Student: The target is the gliding motility lipoprotein GldH, from Flavobacterium.

Target sequence: MKTIRVMAVLMLVVLSSCEQNQVYRKFEKNFKENRWQKTDVRTYEFEIVQGATQYNMDVHFAHVFGYQFPSVPLTVTIENPDKTTTIKKINLEVLDKEGKDNGDCAGDICDLYATVFEDASLPVGKYKVSVSQDFEGEYLPNILGFGIEVYANLD

Starting minibinder: SEAERAFRRFIFRRYVAMLVEYLEDVGGKDAEKMIKLYFPGEPDLQRRFAAIVREAPGDYAAIRERMLRVVDAL

Here is the predicted structure of the unmutated complex.
């Protein structure tokens, strides 16, 4: 029993080591009544420790199958280590022109990943990211989760 | 095809339910704008749904029933 637990722990450590290009990932499912309020600014913090490679950032948008909005506007604000800010306006393309989900759907749940930036040279240091929704209603309905992912390019 | 029309009606019934729940929650605020957002590229449905909302303001049970009848006739 102890030998099996030690081997399982070692396997988990090895698998974690194989994901060397992932800098940060956070995904939250705490949207009350599946509503994203205009005042609900989602925040994330990550650190770049190596300056010699390029990085990518995606948002992760989870929603109901057959989502009612073909696109969802977002504002991504990035505070760099030097305290300057970069603002990215993103239009999430949730459905294609034929009304089919662009995300990966499993039953009634779809997961969409969309690029914030790619192949970016990021200075070493700490970053703060804020994401808000710019939907033209009082709130964005039928959101199941949201997050971001930051990862380095593979050589 | 009949299968494509049936699937379209199924999806639009879901959109009606979501739209009416939203409108009830926000007291009908910006209803015509929200109808356009919920049914992009459907100008006939948009006009008919806007008329339904205007004819029965605040009666969301009636609004839902009438919008579903429009969808069921597609």

All structures and outcomes here are computed predictions, not measurements.

What verdict would you give Lys29 to Ser with Lys33 to Tyr in the binder?

Tutor: Strongly unfavourable; predicted binding drops sharply. Lys29, in a loop, forms a salt bridge with the target's Glu138, and Lys33, on helix 2, hydrogen-bonds to the backbone of its Glu136. The variant cannot be placed reliably. Removing positive charge beside an acidic loop may be why, though either substitution could be responsible. The starting design remains our template, the best so far.

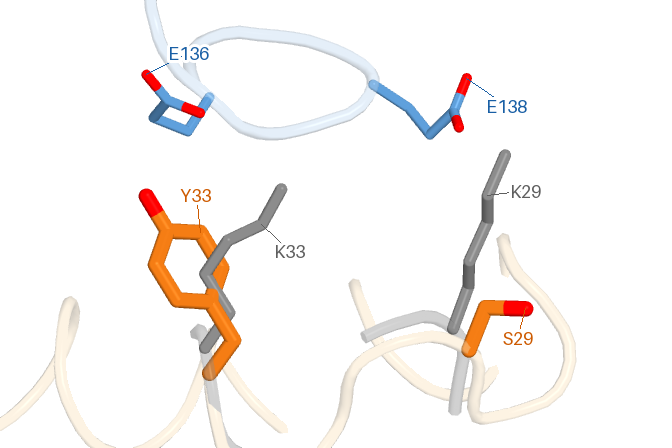
Lys29 to Ser and Lys33 to Tyr near Glu136 and Glu138, with old side chains gray, new ones orange and target residues blue. In every panel, a dashed line is a polar contact in that particular model; some don't hold up in repeat predictions, and the text doesn't count them.

Student: How would you categorise Leu37 to Thr with Tyr38 to Ile?

Tutor: Strongly affinity-reducing, by prediction. On helix 2, Leu37 rests against the target's Phe69 and Phe135, and Tyr38 against its Gln68 and Phe69. No dependable binding arrangement emerges for the variant. Shorter, beta-branched side chains probably cover this aromatic patch poorly.

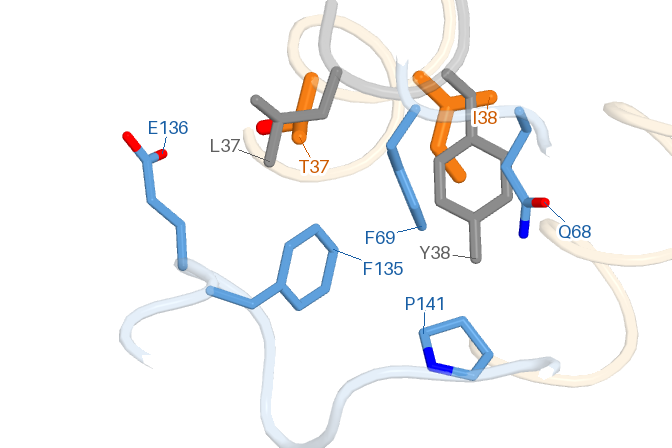
Leu37 to Thr and Tyr38 to Ile near the target's Gln68, Phe69 and Phe135.

Student: If we change Tyr15 to Arg, do we lose affinity?

Tutor: No, the prediction is a large gain, and this becomes the template. Tyr15, on helix 1, touches the target's Gln68 and hydrogen-bonds to its Tyr67 backbone. Arg keeps only the Gln68 contact in this model, and the binder's Lys33 loses its packing against the target's Glu136. The contacts don't explain the gain.

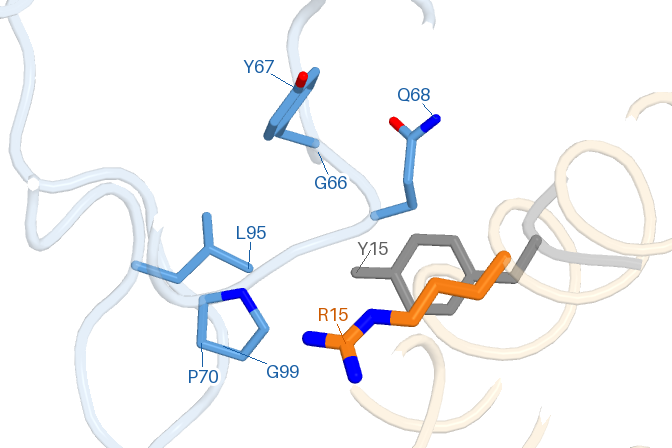
Tyr15 to Arg near the target's Tyr67 and Gln68.

Student: What is the verdict on Tyr22 to Ile with Lys33 to Tyr?

Tutor: Very unfavourable; modelled binding falls steeply. Tyr22, on helix 1, lies against the target's Tyr139 and hydrogen-bonds to its Glu138 backbone, which an Ile side chain cannot do. Lys33's bond to the target's Glu136 is also at stake. The variant's position is too uncertain to show which matters more.

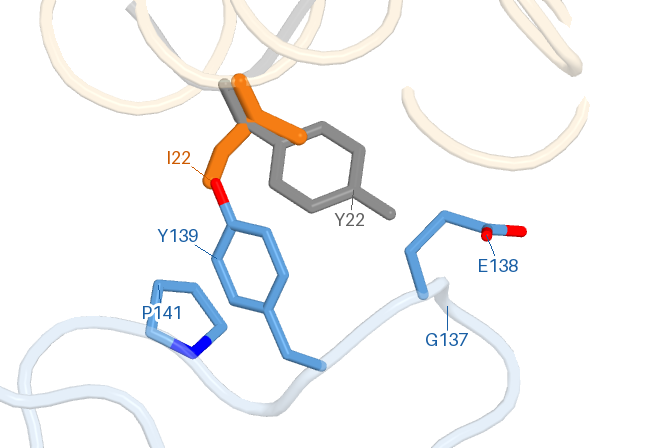
Tyr22 to Ile near the target's Glu138 and Tyr139, with the variant laid onto the earlier design's pose.

Student: Where would you class Pro40 to His with Val53 to Ala?

Tutor: Affinity-enhancing in the prediction, so both enter the template. His40, in a loop, touches the target's Pro70 just as Pro did, while position 53, on helix 3, makes no lasting contact either way. The binder's Asp25 gains packing against the target's Arg35, and Leu37 against its Glu136. The fit may shift subtly, but neither substitution can be credited alone.

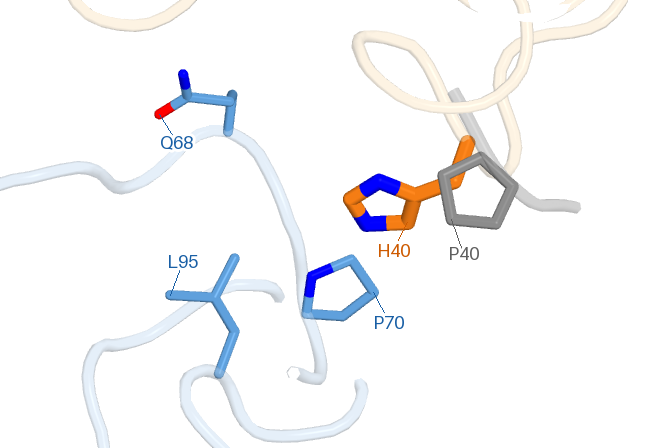
Pro40 to His near the target's Gln68, Pro70 and Leu95.

Student: Do we lose affinity with Ala17 to Asp and Met18 to Trp?

Tutor: No, we are predicted to gain it, and the template takes both. On helix 1, Met18 touches the target's Gln68 and Asn142. Trp keeps those and extends to Val64 and Gly66, although the binder's Asp25 loses its new packing. Position 17 has no steady contact before or after. The broad indole ring plausibly covers more surface, but this variant doesn't separate the substitutions.

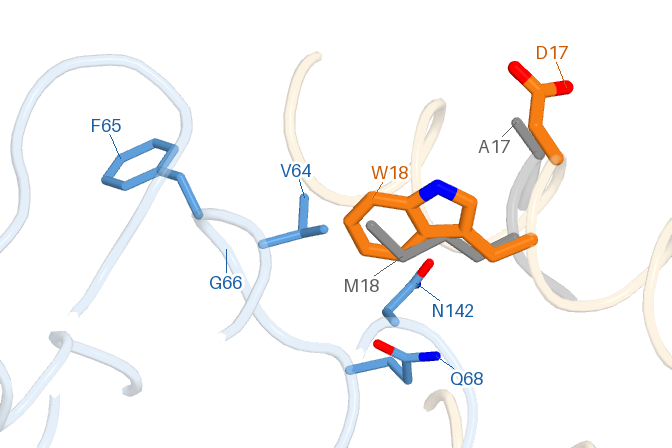
Met18 to Trp and Ala17 to Asp, with the target's Val64, Gly66, Gln68 and Asn142.

Student: How do you judge Arg15 to His with Trp18 to Ala?

Tutor: Strongly unfavourable; expected binding goes far down. In the current template, Arg15 does hydrogen-bond to the target's Tyr67 backbone; His bonds to the Gly66 backbone instead. Ala18 only grazes the target's Gln68 and Asn142. A new salt bridge from the binder's Glu21 to the target's Arg35 apparently cannot compensate.

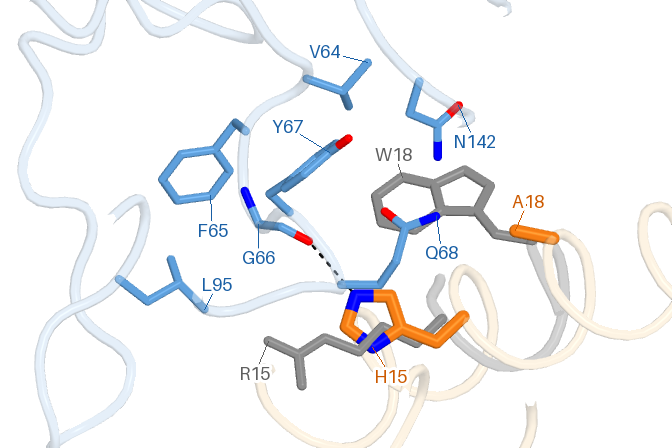
Trp18 to Ala and Arg15 to His near the target's Val64, Gly66, Tyr67, Gln68 and Asn142.

Student: Which category fits Trp18 to Asp with Leu37 to Ala?

Tutor: Affinity-reducing, by a large predicted margin. Asp18 trades the ring's broad contact for a hydrogen bond to the target's Asn142. Ala37 still reaches the target's Phe69, but not Phe135 or Glu136, which the binder's Met34 now touches. The salt bridge from the binder's Arg14 to the target's Asp108 also goes. Losing nonpolar bulk on both helices is a likely cause.

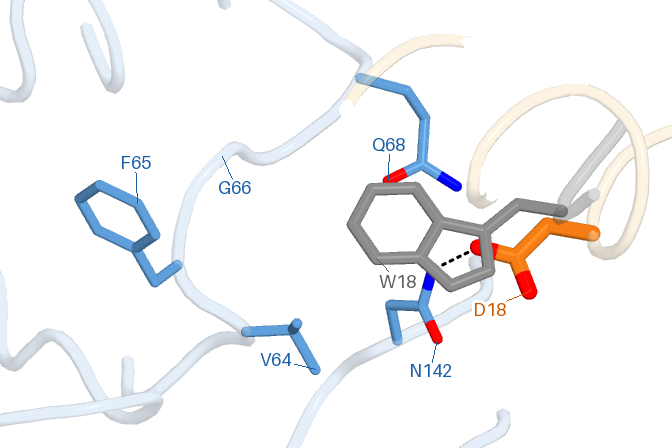
Trp18 to Asp near the target's Val64, Gly66, Gln68 and Asn142.

Student: Does Tyr22 to Trp cost us affinity?

Tutor: Yes, computed affinity falls sharply. Trp touches more of the target, spanning Phe135, Gly137, Glu138, Tyr139 and Pro141, but loses the hydrogen bond to the Glu138 backbone. The binder's Asp25 and Lys29 also lose their packing against Tyr139 and Glu138, respectively. This site seems to value Tyr's hydroxyl and fit above extra surface.

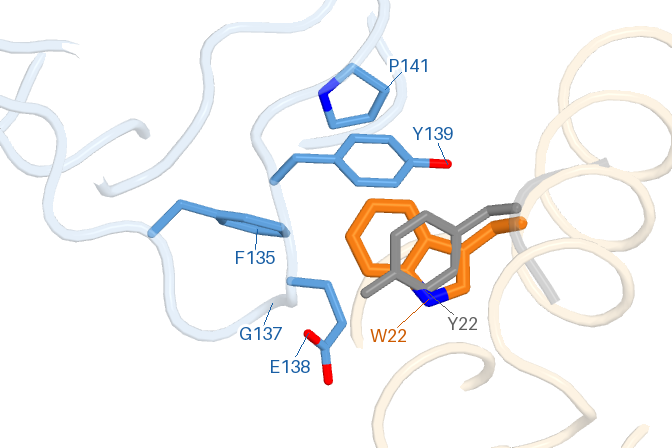
Tyr22 to Trp near the target's Phe135, Glu138, Tyr139 and Pro141.

Student: What verdict do Arg15 to Thr and Trp18 to Ser get together?

Tutor: Very unfavourable; predicted binding is much weaker. Thr15 merely brushes the target's Gln68 and makes no bond to Tyr67. Ser18 touches Gln68 and hydrogen-bonds to Asn142, but leaves the target's Val64 and Gly66 uncovered. Both side chains look too short to replace the originals.

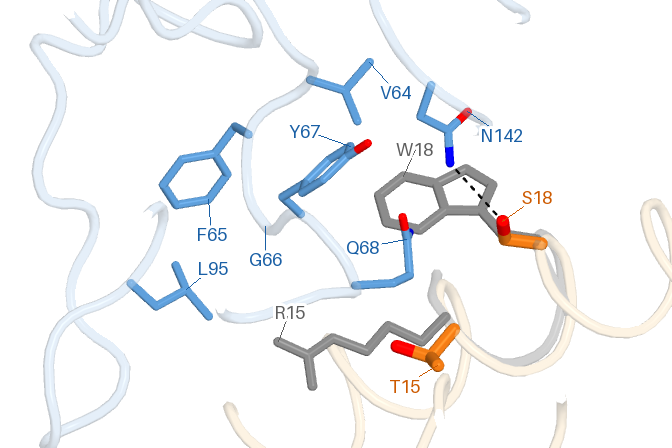
Trp18 to Ser and Arg15 to Thr near the target's Val64, Gly66, Tyr67, Gln68 and Asn142.

Student: How would you classify Arg15 to Gln with Lys33 to Asn?

Tutor: Strongly affinity-reducing in the model. Gln15 stays against the target's Gln68 without bonding to Tyr67, while Asn33 still hydrogen-bonds to Glu136. The binder's Arg14 loses its salt bridge to the target's Asp108, and Trp18 its contact with Gly66. Both substitutions remove a positive charge, and their effects can't be separated here.

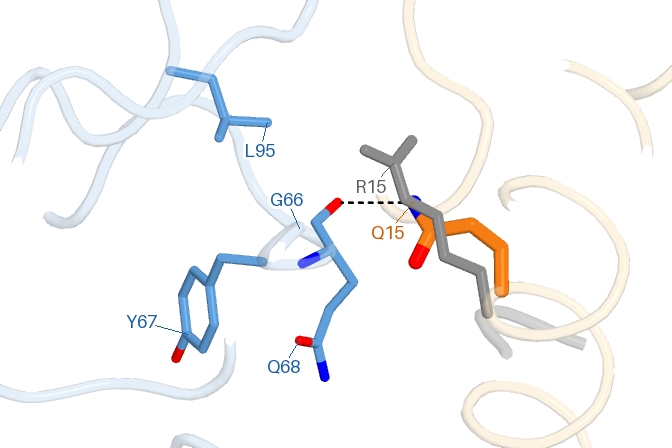
Arg15 to Gln near the target's Gly66, Tyr67 and Gln68.

Student: Do we lose affinity with Arg15 to Gln alone?

Tutor: Yes, the predicted loss is again large, without any change to Lys33. The same contacts with the target's Tyr67, Asp108 and Gly66 disappear, though the binder's Arg14 gains a bond to the Gly66 backbone. The Tyr67 bond can't be the whole story, since the original Tyr15 makes it too. Arg's length and charge may help seat this part of helix 1.

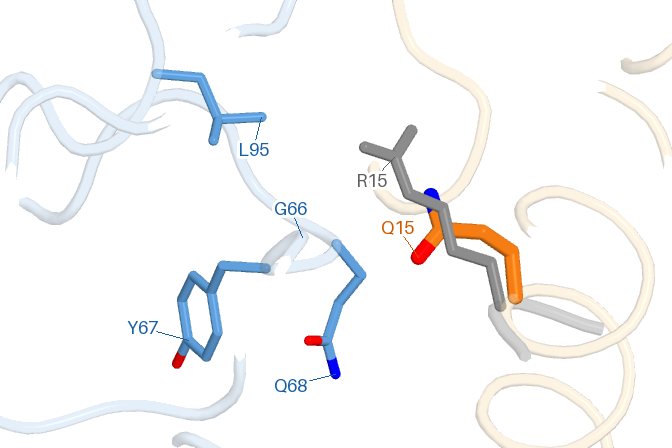
Arg15 to Gln on its own, near the target's Gly66, Tyr67, Gln68 and Leu95.

Student: Your verdict on Asp25 to Gly with Met34 to Leu?

Tutor: Unfavourable; modelled binding goes down. Asp25, on helix 1, forms a salt bridge with the target's Arg35 and a hydrogen bond with its Tyr139. Gly offers neither and may loosen the helix. On helix 2, Met34's contact with the target's Gly137 gives way to Leu's faint touch on Phe135. The binder's Tyr22 gains contacts, seemingly too little to compensate.

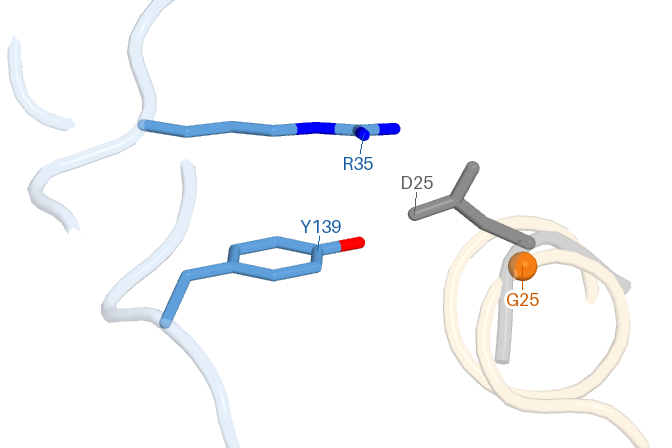
Asp25 to Gly near the target's Arg35 and Tyr139.

Student: How would you categorise Tyr22 to Val with Met34 to Ser?

Tutor: Heavily affinity-reducing, as computed. Val22 still meets the target's Tyr139 but cannot bond to the Glu138 backbone, and Ser34 has no stable contact in place of Met's with Gly137. Both substitutions probably weaken the hold on this target loop.

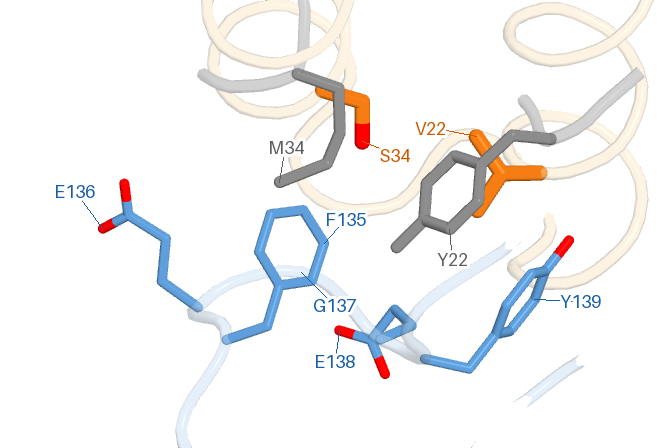
Tyr22 to Val and Met34 to Ser near the target's Gly137, Glu138 and Tyr139.

Student: If we change His40 to Trp, does affinity suffer?

Tutor: No, predicted affinity stays about the same, and the template keeps His. Trp retains the contact with the target's Pro70, reaches Leu95 and Gly99, and hydrogen-bonds to the Gln68 backbone. There appears to be room for a large ring, but the contacts don't explain why it brings no clear benefit.

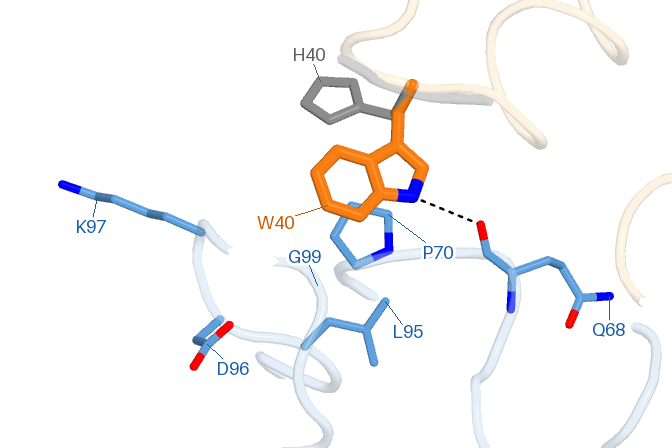
His40 to Trp near the target's Gln68, Pro70, Leu95 and Gly99.

Student: How do you judge Lys29 to Gln with Tyr38 to Glu?

Tutor: Strongly unfavourable; expected binding drops a long way. Gln29 replaces the salt bridge to the target's Glu138 with a hydrogen bond. Glu38 still lies against the target's Gln68 and Phe69, but puts a charge where an aromatic ring sat, which is probably costly beside Phe69. Either substitution could drive the loss.

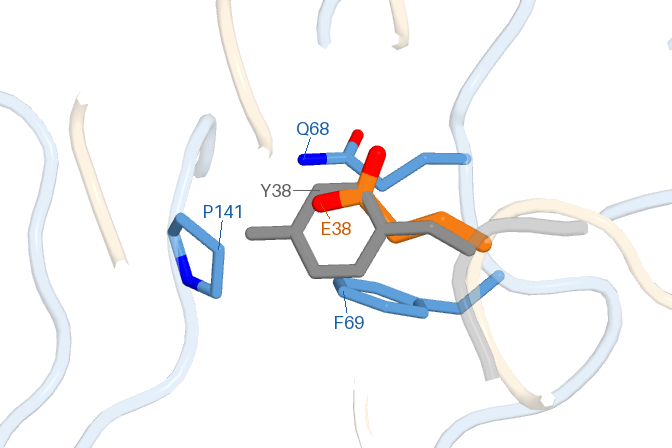
Tyr38 to Glu near the target's Gln68, Phe69 and Pro141.

Student: Which category suits Phe7 to Val with Tyr22 to Phe?

Tutor: Affinity-reducing, and greatly so in the prediction. Phe7, on helix 1, leans on the target's Phe65, a contact Val doesn't sustain. Phe22 touches the target's Tyr139 and Pro141 but lacks the hydroxyl for the Glu138 backbone. Every replacement for Tyr22 gives up that bond, which suggests it matters, although losing Phe7 may contribute here.

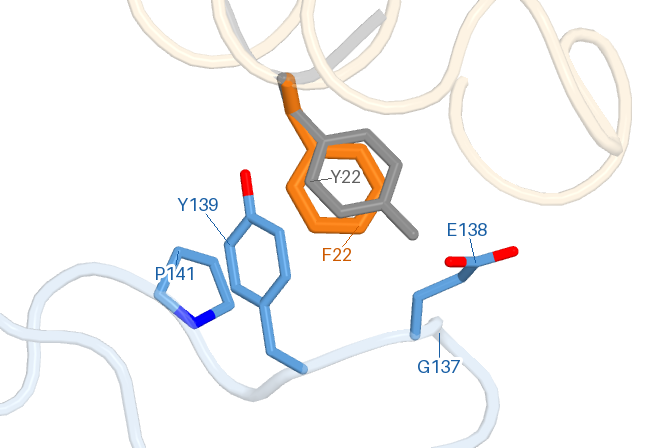
Tyr22 to Phe near the target's Glu138, Tyr139 and Pro141.

Student: Is affinity lost with Trp18 to Ala by itself?

Tutor: Yes, predicted affinity falls steeply. Ala loses the target's Val64 and Gly66 and scarcely reaches Gln68 and Asn142. The binder's Arg15 also loses its bond to the target's Tyr67. This isolates Trp18 as important, perhaps both for covering surface and for positioning its neighbours.

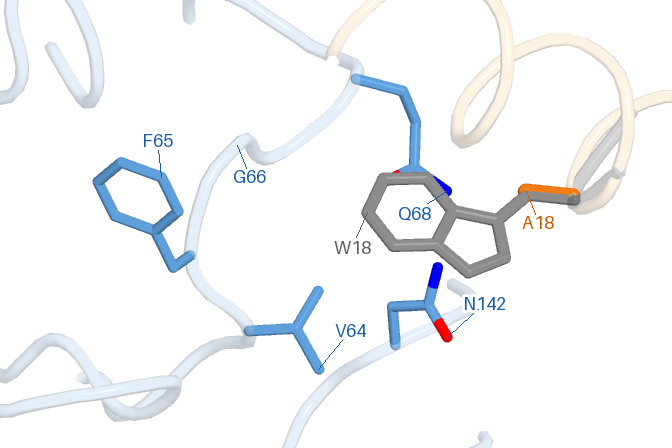
Trp18 to Ala near the target's Val64, Gly66, Gln68 and Asn142.

Student: What verdict would you give Arg14 to Leu with Trp18 to His?

Tutor: Very unfavourable; computed binding goes far down. Arg14, on helix 1, hydrogen-bonds to the target's Phe65 backbone and pairs with its Asp108; Leu makes no lasting contact. His18 bonds to the target's Asn142 but lacks Trp's packing, and the binder's Arg15 again loses its Tyr67 bond. As with Asp and Ser, a polar link from position 18 seems a poor exchange for the large ring.

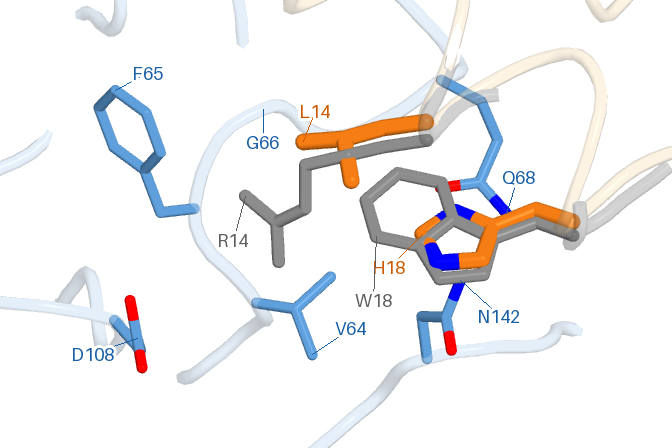
Trp18 to His and Arg14 to Leu near the target's Phe65, Gln68, Asp108 and Asn142.

Student: Which design comes out best overall?

Tutor: The template carrying Tyr15 to Arg, Ala17 to Asp, Met18 to Trp, Pro40 to His and Val53 to Ala. It is predicted to bind far better than the start, with a confidently modelled interface.

Its sequence is: SEAERAFRRFIFRRRVDWLVEYLEDVGGKDAEKMIKLYFHGEPDLQRRFAAIAREAPGDYAAIRERMLRVVDAL

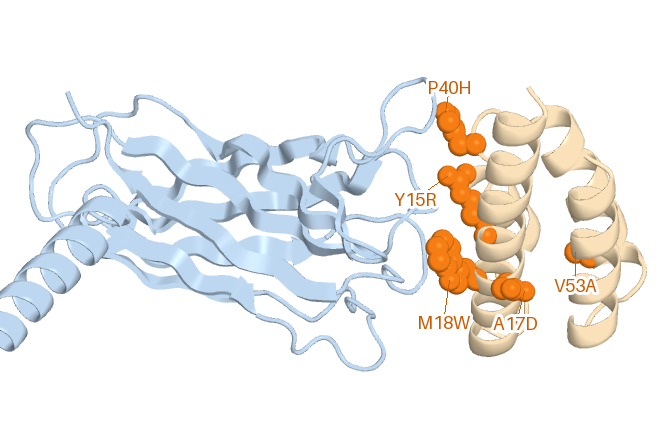
The whole final complex, with the target pale blue, the binder pale orange and side chains that differ from the start as orange spheres.

Student: So what does this target want from a binder?

Tutor: The predictions favour gripping two target loops, one around Gln68 and one around Glu138. At the first, they favour the binder's Arg15, long and positive, and Trp18, a broad ring covering the target's Val64, Gly66, Gln68 and Asn142. At the second, they favour Tyr22, probably for its hydroxyl's bond to the Glu138 backbone. Single substitutions support each of these positions.

Evidence from paired substitutions is less certain. It favours nonpolar or aromatic side chains at binder positions 7, 34, 37 and 38, against the target's phenylalanines and Gly137. It also favours complementary charges: the binder's Arg14 with the target's Asp108, Asp25 with Arg35, and Lys29 and Lys33 by the acidic Glu138 and Glu136. Position 40 accepts His or Trp.

The predictions argue against small or polar replacements for Trp18, shrinking the nonpolar side chains, and removing those charges. They also argue against adding bulk merely to touch more of the target, since Trp at position 40 gains nothing clear and Trp at position 22 fares far worse than Tyr.